# Nanobody variants against a 5-fold beta-flower protein

The target is the 5-fold beta-flower protein from Clostridium thermarum.

Target sequence: MEQIYDGNERKCGYMKNNIIYDKHGRKKGFIHDNVIFDKHCNPIAYVEDNMLFDMHGCPLGFIHGWEIYDMEGKRVGKVNSSWAGLLAAAGLIYLLGGFGGYGYRYGYGYGYGYGYGYNPFFGGYFW

Starting nanobody, numbered sequentially along the chain rather than by an antibody scheme: QVQLVESGGGLVQAGGSLRLSCAASGSISNVIEVGWYRQAPGKQRELVATIIRDRYIDYADSVKGRFTISRDNAKNTVYLQMNSLKPEDTAVYYCRHILLESDSVAVYWGQGTQVTVSS

In silico complex, binder last:
């Protein structure tokens, strides 16, 4: 089990067996192969090069050490010990609406996935 | 520790071009992001163009096809080539860098450079 903390170091959930739980023990999603899924098994985000992206390829934030930052450089979460825990924390924080920022507000105009229209979870390129 | 200095702003007629430069002083390593942001009077600061992890390039929809971001690592300089300028592009343009340090994340902003596009 990996405890998940928000940017103020308060416990906001945990991961057990790659399943993401909120602080009330409710399932919020799960992790598989660097992809974050919601409780309905929809992919919602993925990690590449320590960057967190939504499924349209928009940057949400990034990982440094055991900490998670938004695209304004603000810490939004942390864990203590595991990569899977970091992914779970990123997923939980994303589902709670924790990624924000003033300097970076990119919408769907870049929604081709990483590499301009490449998304590995939709079979490559999409429009 | 790092200072960012923008240059290249000014007054230009609609349809014209400008090239902004952002020169960085000091040591630049472990870069998450180099980017250009702008703020018009009464509006929030918004993304214009960014290079993330030296690989992923992103543009605001309003500037796609007209603006190009590029980086010259030998000069520690980031550029914004702005073509087909419109009065709506009038704003103060800021350079931003997000750097990874050993135990923290550092965000640096330049002082800003005014771009004014007359009709």

Every structure described here, and every gain, loss or lack of change, is a computational estimate rather than a measurement.

## 1. I98M

The replacement I98M, in the nanobody's CDR3, is predicted to be damaging. In the starting design Ile98 rests against the aromatic ring of target Phe62. With methionine there, the nanobody can no longer be placed reliably on the target, so there are no new contacts to compare.

Both side chains are hydrophobic, but isoleucine is branched and compact, whereas methionine is longer and more flexible. The result suggests that shape matters beside this ring, and that a nonpolar side chain is not enough in itself. The starting design remains the running best.

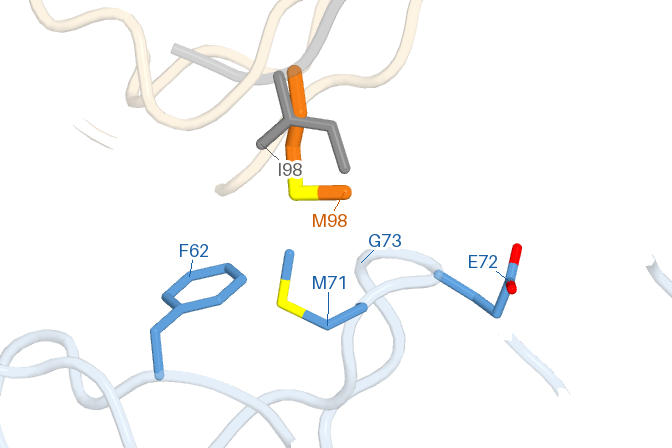
I98M beside target Phe62, Met71, Glu72 and Gly73, with the old side chain in gray, the new one in orange and the target's residues in blue. Dashes in these pictures mark polar contacts in a single prediction; the text counts only contacts that most of the models share.

## 2. Y56L and Y59N

Two CDR2 replacements, Y56L and Y59N, are predicted to be tolerated, leaving the variant about level with the running best. Binder Tyr56 hydrogen-bonds to target Glu48 and Asp49 and lies against target Phe53, while Leu56 only grazes target Gly115. Binder Tyr59 has a marginal contact with target Tyr106, and Asn59 has no consistent partner.

The nanobody also moves, bringing its Arg55 against target Phe53 and its Ile57 against target Pro59. These new contacts may make up for those the tyrosine supplied. Neither replacement is carried forward.

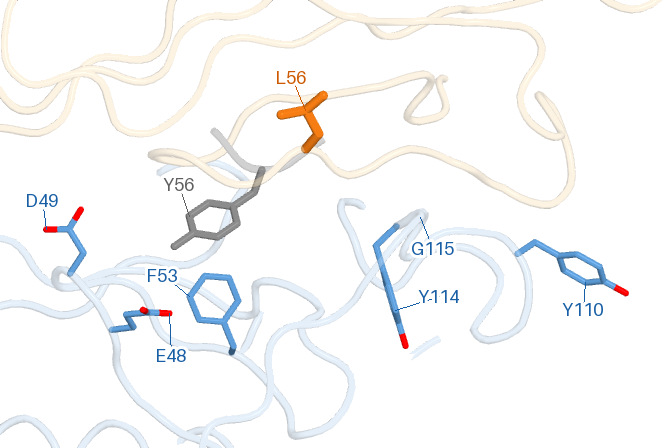
Y56L with target Glu48, Asp49, Phe53 and Gly115 among the surrounding residues.

## 3. S102P

With S102P in CDR3, the modelled interaction gets stronger. Binder Ser102 only brushes target His64, and Pro102 does the same, so the direct contact does not explain the gain. The nanobody settles into a different position, however, and its Arg53 in CDR2 gains a salt bridge with target Asp49.

Proline restricts the backbone, and it may hold CDR3 in a shape that seats the rest of the interface more favorably. S102P is kept, and this variant becomes the running best.

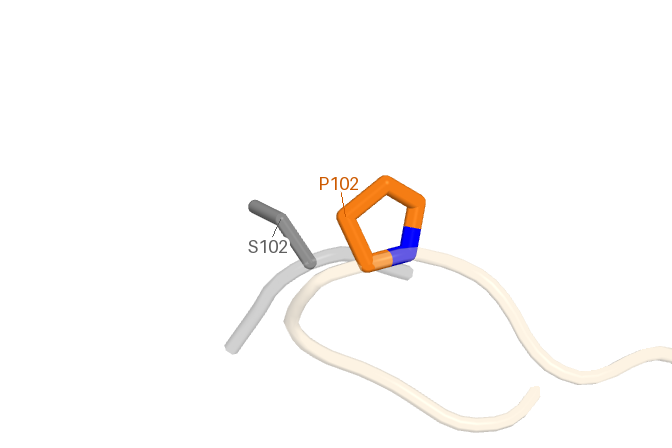
S102P in the nanobody, with no target residue near enough to be drawn.

## 4. Y56E and Y59F

The variant carrying Y56E and Y59F in CDR2 is far inferior by the score. In the running best, Tyr56 hydrogen-bonds to target Glu48 and leans on target Phe53, while binder Tyr59 makes no lasting contact. The variant has no dependable bound arrangement.

Glutamate at 56 would put a negative charge near target Glu48 and Asp49, and it offers little nonpolar surface to the phenylalanine. Such a mismatch would fit the earlier tolerance of uncharged leucine. Y59F removes only a hydroxyl and seems the milder change, although the two effects are not separated.

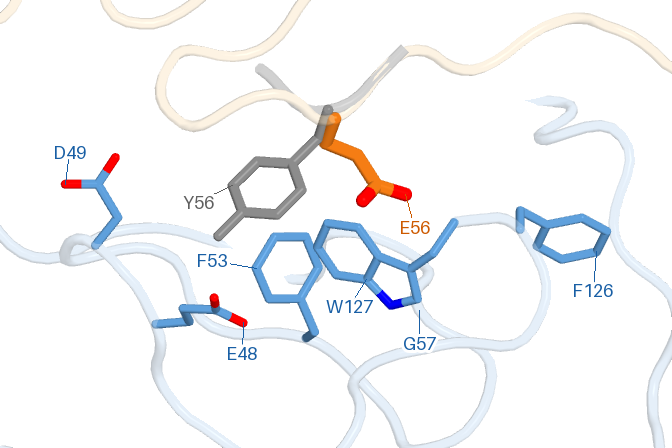
Y56E laid onto the earlier design's pose, near target Glu48, Asp49 and Phe53.

## 5. L100R and E101R

Placing two arginines in CDR3, L100R and E101R, makes the modelled interaction much weaker. Binder Leu100 sits against target Phe62 and His64, and the backbone of binder Glu101 hydrogen-bonds to that same histidine. After the replacements, the prediction does not settle on a binding position.

Arginine at 100 brings a long, charged side chain to a ring-lined surface that leucine covers with hydrocarbon. The bond at 101 belongs to the main chain and could in principle survive a new side chain, but adjacent positive charges may disturb the loop. Either replacement could contribute, and both are dropped.

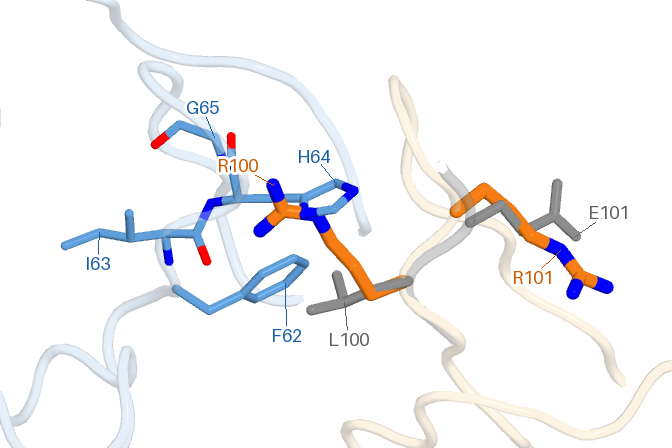
L100R and E101R superimposed on the earlier design's pose, alongside target Phe62, Ile63, His64 and Gly65.

## 6. R53G and L100V

R53G in CDR2 together with L100V in CDR3 is predicted to be severely damaging. Binder Arg53 does several jobs in the running best: it forms a salt bridge with target Asp49, hydrogen-bonds to that residue's backbone, and lies along both it and target Met51. Binder Leu100 covers target Phe62 and His64. No trustworthy complex emerges for the variant.

Glycine has no side chain to take over the arginine's work, and valine, though hydrophobic, has less reach than leucine. The variant probably loosens two separate parts of the interface at once, in unknown proportions.

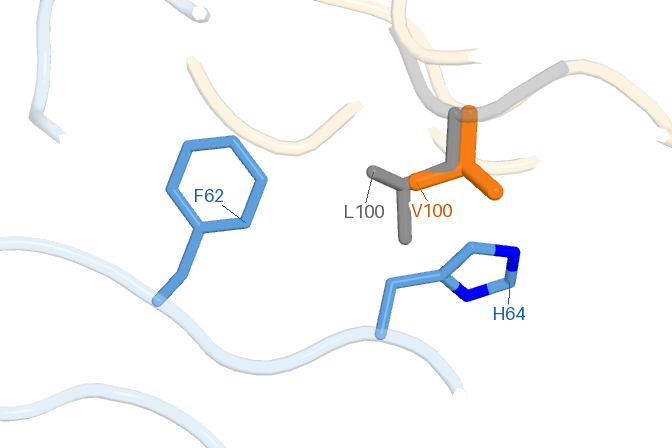
L100V next to target Phe62 and His64.

## 7. R53L and L100G

A different pair at the same positions, R53L and L100G, is far inferior to the running best by the score. The contacts at stake are again those of binder Arg53 with target Asp49 and Met51, and of binder Leu100 with target Phe62 and His64. The variant's placement is too uncertain for its contacts to be read.

Leucine at 53 could offer nonpolar surface to the methionine, but it cannot pair with the aspartate. Glycine at 100 leaves nothing to cover the two rings and makes the loop more flexible. Since both positions change again, neither can be blamed alone.

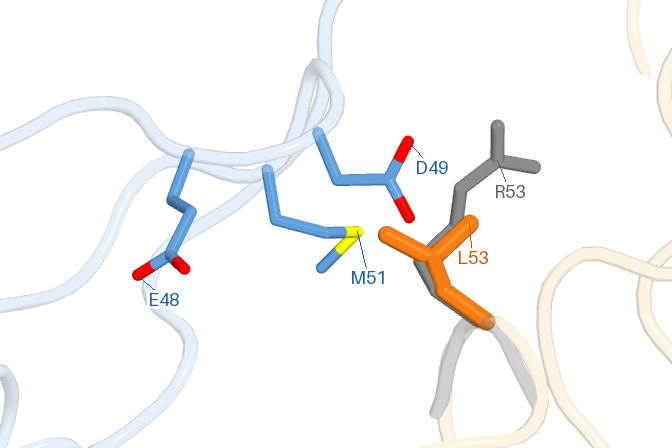
R53L overlaid on the earlier design's pose, facing target Glu48, Asp49 and Met51.

## 8. I32D and Y56N

The modelled interaction weakens sharply with I32D in CDR1 and Y56N in CDR2. Binder Ile32 nestles against target Met51 and Phe62, and binder Tyr56 spans target Glu48 and Phe53. The variant finds no convincing position on the target.

Aspartate at 32 would have to shed water to sit against two hydrophobic side chains, which is usually costly for a charged group. Asparagine at 56 can form hydrogen bonds but lacks the ring and reach of tyrosine. Because losing that tyrosine is tolerated in variant 2, I32D is the likelier cause, though this pair does not prove it.

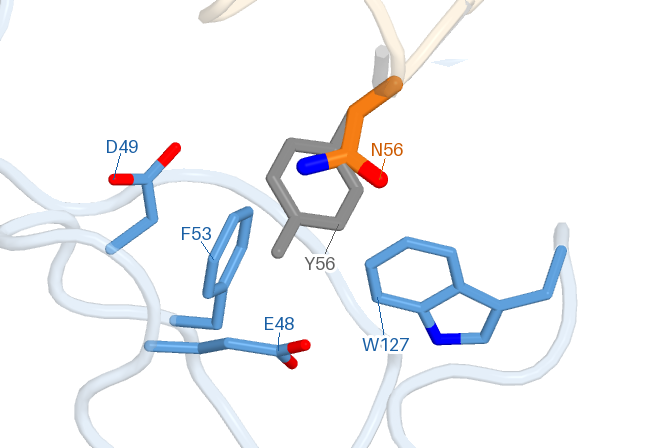
Y56N placed on the earlier design's pose, with target Glu48, Asp49, Phe53 and Trp127.

## 9. R96H

On its own, R96H at the base of CDR3 is predicted to be highly damaging. Binder Arg96 donates a hydrogen bond to the backbone of target Met71 and forms a salt bridge with target Glu72. With histidine, no reliable binding mode is found.

Histidine is shorter than arginine and mostly uncharged at neutral pH, so it probably sustains neither interaction. As this is a single replacement, the loss belongs to position 96, which appears to need reach, positive charge or both. The running best still carries only S102P.

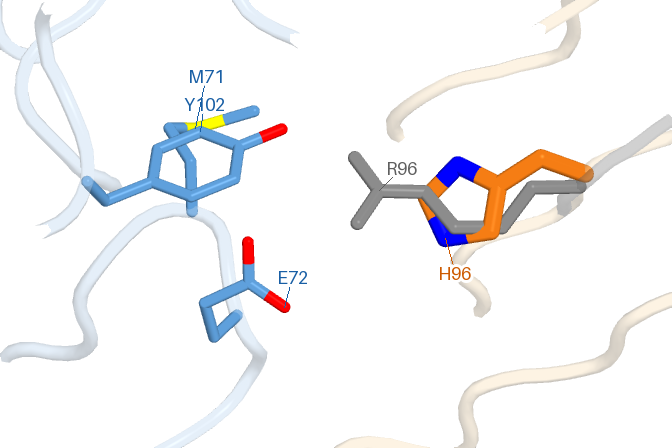
R96H laid over the earlier design's pose, near target Met71, Glu72 and Tyr102.

## 10. I32S and D58L

Combining I32S in CDR1 with D58L in CDR2 gives a variant that is inferior by the score. Where binder Ile32 presses on target Met51 and Phe62, Ser32 keeps only a faint contact with the phenylalanine. Binder Asp58 just reaches target Phe126, whereas Leu58 rests on target Pro59. As the nanobody shifts, its Arg55 gains a salt bridge with target Asp49 and its Ile98 loses contact with target Met71.

A plausible reading is that small, polar serine leaves the hydrophobic patch poorly covered, and that the new contacts in CDR2 do not repay the loss. Neither replacement is kept.

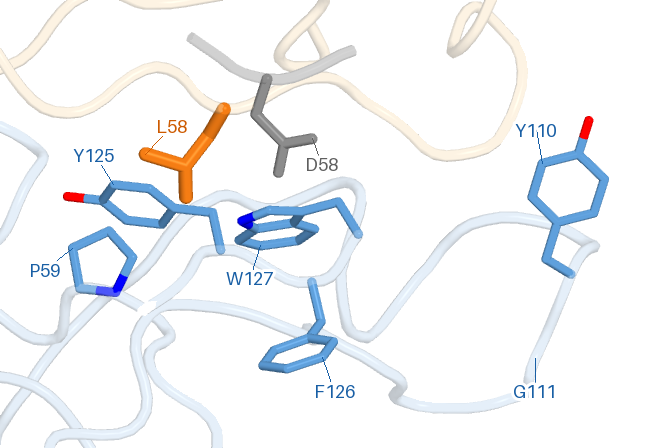
D58L among target residues including Pro59, Tyr110, Phe126 and Trp127.

## 11. D58A and L100N

D58A in CDR2 and L100N in CDR3 leave the modelled interaction far weaker. Binder Asp58 has only its glancing contact with target Phe126 to lose, while binder Leu100 lies on target Phe62 and His64. The variant cannot be positioned with any assurance.

Asparagine is close to leucine in size, but its polar amide is a poor substitute for hydrocarbon against an aromatic ring. That makes L100N the more likely source of the loss, although a contribution from the alanine cannot be excluded.

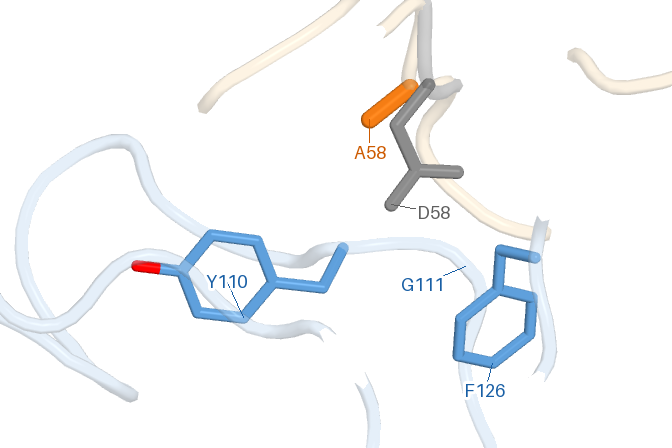
D58A mapped onto the earlier design's pose, with target Tyr110, Gly111 and Phe126.

## 12. D54E and D58Y

The variant carrying D54E and D58Y in CDR2 is far superior by the score. Binder position 54 has no consistent target contact as either aspartate or glutamate. At 58, the aspartate's slight touch on target Phe126 gives way to a tyrosine that lies against target Pro59 and hydrogen-bonds to the backbone of target Gly57. The nanobody's position adjusts as well.

Aromatic rings fit well against proline, and the tyrosine hydroxyl can add a polar anchor. The contacts therefore point to Tyr58, though this pair alone cannot assign the credit. Both replacements join S102P in the running best.

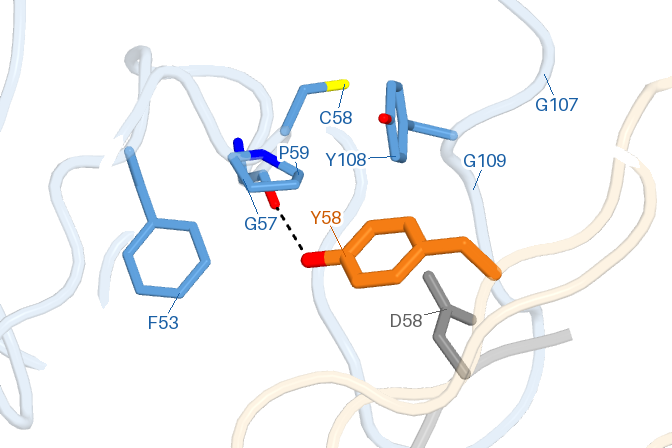
D58Y with target Phe53, Gly57, Cys58 and Pro59 among its neighbors.

## 13. I32F and Y58L

I32F in CDR1 and Y58L in CDR2 leave the modelled interaction essentially unchanged. Binder Phe32 keeps the isoleucine's contacts with target Met51 and Phe62 and also reaches target Met71. Binder Leu58 stays on target Pro59 but cannot make the tyrosine's hydrogen bond to target Gly57.

The nanobody moves, and other contacts are exchanged. Its Ile52 meets target Met71, its Arg55 takes over from Arg53 in the salt bridge with target Asp49, and its Tyr56 switches its hydrogen bond from target Glu48 to Asp49. Binder Ile98 loses contact with target Phe62. Gains and losses seem to balance, suggesting that positions 32 and 58 can accept other sizeable hydrophobic side chains, at least together. The running best retains Ile32 and Tyr58.

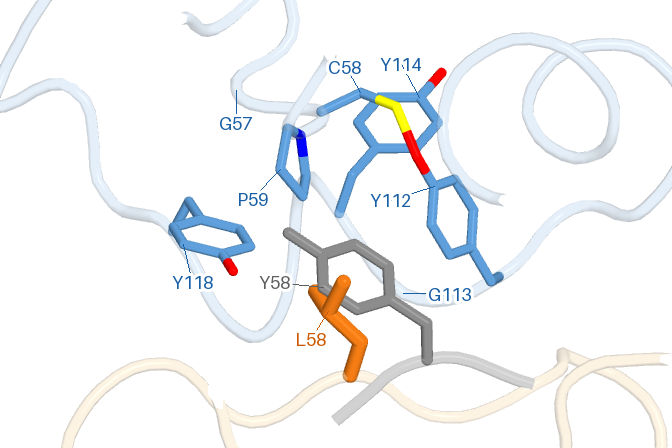
Y58L near target residues including Gly57, Cys58 and Pro59.

## 14. Y58D

Returning to aspartate with Y58D, while binder Glu54 stays in place, is predicted to be damaging. The hydrogen bond to target Gly57 and the contact with target Pro59 disappear, and in the shifted complex binder Asp58 forms a salt bridge with target Arg105.

That charge pair apparently does not match the value of covering the proline, perhaps because water competes for the charged groups. This variant isolates position 58 and shows that tyrosine contributes to the gain in variant 12. It does not settle whether D54E also helps. Tyr58 stays.

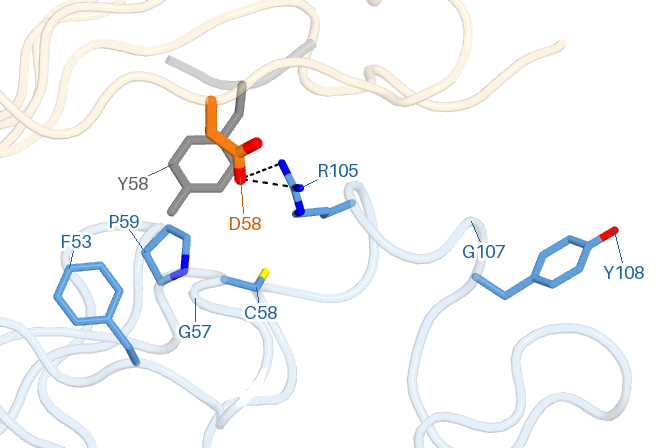
Y58D with target Gly57, Pro59 and Arg105 among the residues drawn.

## 15. R55G and L100Q

By the score, R55G in CDR2 with L100Q in CDR3 is greatly inferior to the running best. Binder Arg55 forms a salt bridge with target Glu48, and binder Leu100 contacts target Phe62 and His64. The prediction offers no credible bound structure for the variant.

Glycine removes a positive charge facing the target's acidic pair, and glutamine puts a polar group where leucine meets the rings. Both changes could plausibly hurt, and their shares cannot be told apart.

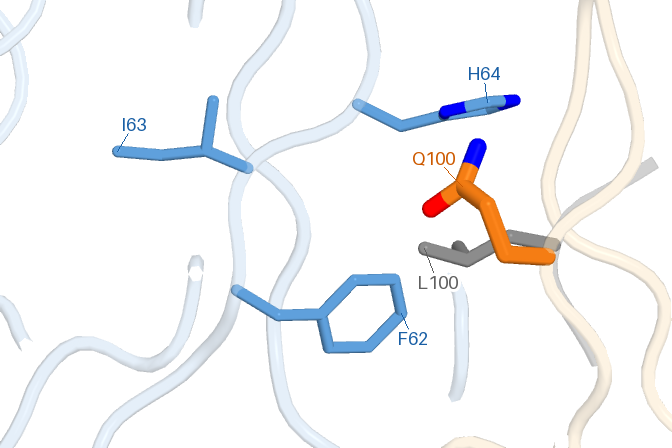
L100Q set onto the earlier design's pose, beside target Phe62, Ile63 and His64.

## 16. L100Y

With the single CDR3 replacement L100Y, the modelled interaction gets weaker. Binder Tyr100 preserves the leucine's contacts with target Phe62 and His64 and adds a hydrogen bond to the backbone of target Ile63. The nanobody shifts, however, and its Ile32 comes away from target Met51.

The larger ring may be accommodated only at the expense of packing elsewhere, so an extra local bond need not improve the interface as a whole. Leu100 is retained.

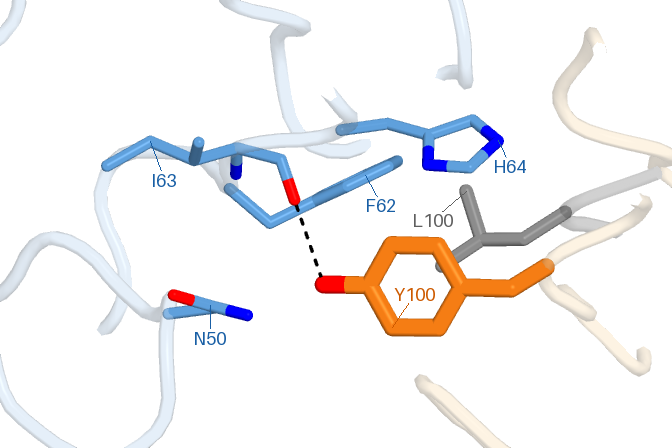
L100Y with target Asn50, Phe62, Ile63 and His64.

## The final design

The overall best is variant 12, which carries D54E, D58Y and S102P. It is far superior to the starting design by the score, and its interface is predicted with moderate confidence.

Final sequence: QVQLVESGGGLVQAGGSLRLSCAASGSISNVIEVGWYRQAPGKQRELVATIIRERYIYYADSVKGRFTISRDNAKNTVYLQMNSLKPEDTAVYYCRHILLEPDSVAVYWGQGTQVTVSS

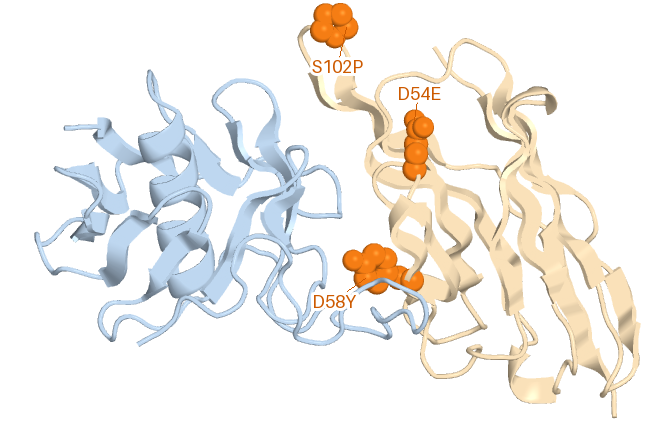
The whole final complex, with the target in pale blue, the nanobody in pale orange and the side chains changed by D54E, D58Y and S102P as orange spheres.

## What this target wants from a binder

The predictions favor hydrophobic cover for the target's strand residues Met51, Phe62, His64 and Tyr69, supplied by binder Ile32, Ile52, Ile98, Leu100 and Val105. Fit appears to matter, since isoleucine is preferred to methionine at 98 and leucine to tyrosine at 100. Position 32 accepts phenylalanine in the one pairing tried. The backbones of binder Glu101 and Ser104 hydrogen-bond to target His64, and proline is favored between them at 102, possibly for its effect on loop shape.

Around this patch, the predictions favor long, positive side chains opposite the target's acids: binder Arg53 with target Asp49, binder Arg55 with target Glu48, and binder Arg96 with target Glu72. Only Arg96 is tested alone. At binder position 58, tyrosine is favored, covering target Pro59 and bonding to the backbone of target Gly57. Binder Tyr56 links target Glu48 and Phe53, though a variant with leucine there is tolerated.

The predictions argue against shortening the arginines, against aspartate at 58, and against small polar residues at 32, glutamate or asparagine at 56, and smaller, polar or charged residues at 100. Apart from positions 58 and 96, these warnings rest on paired replacements, so they are less certain for any one residue.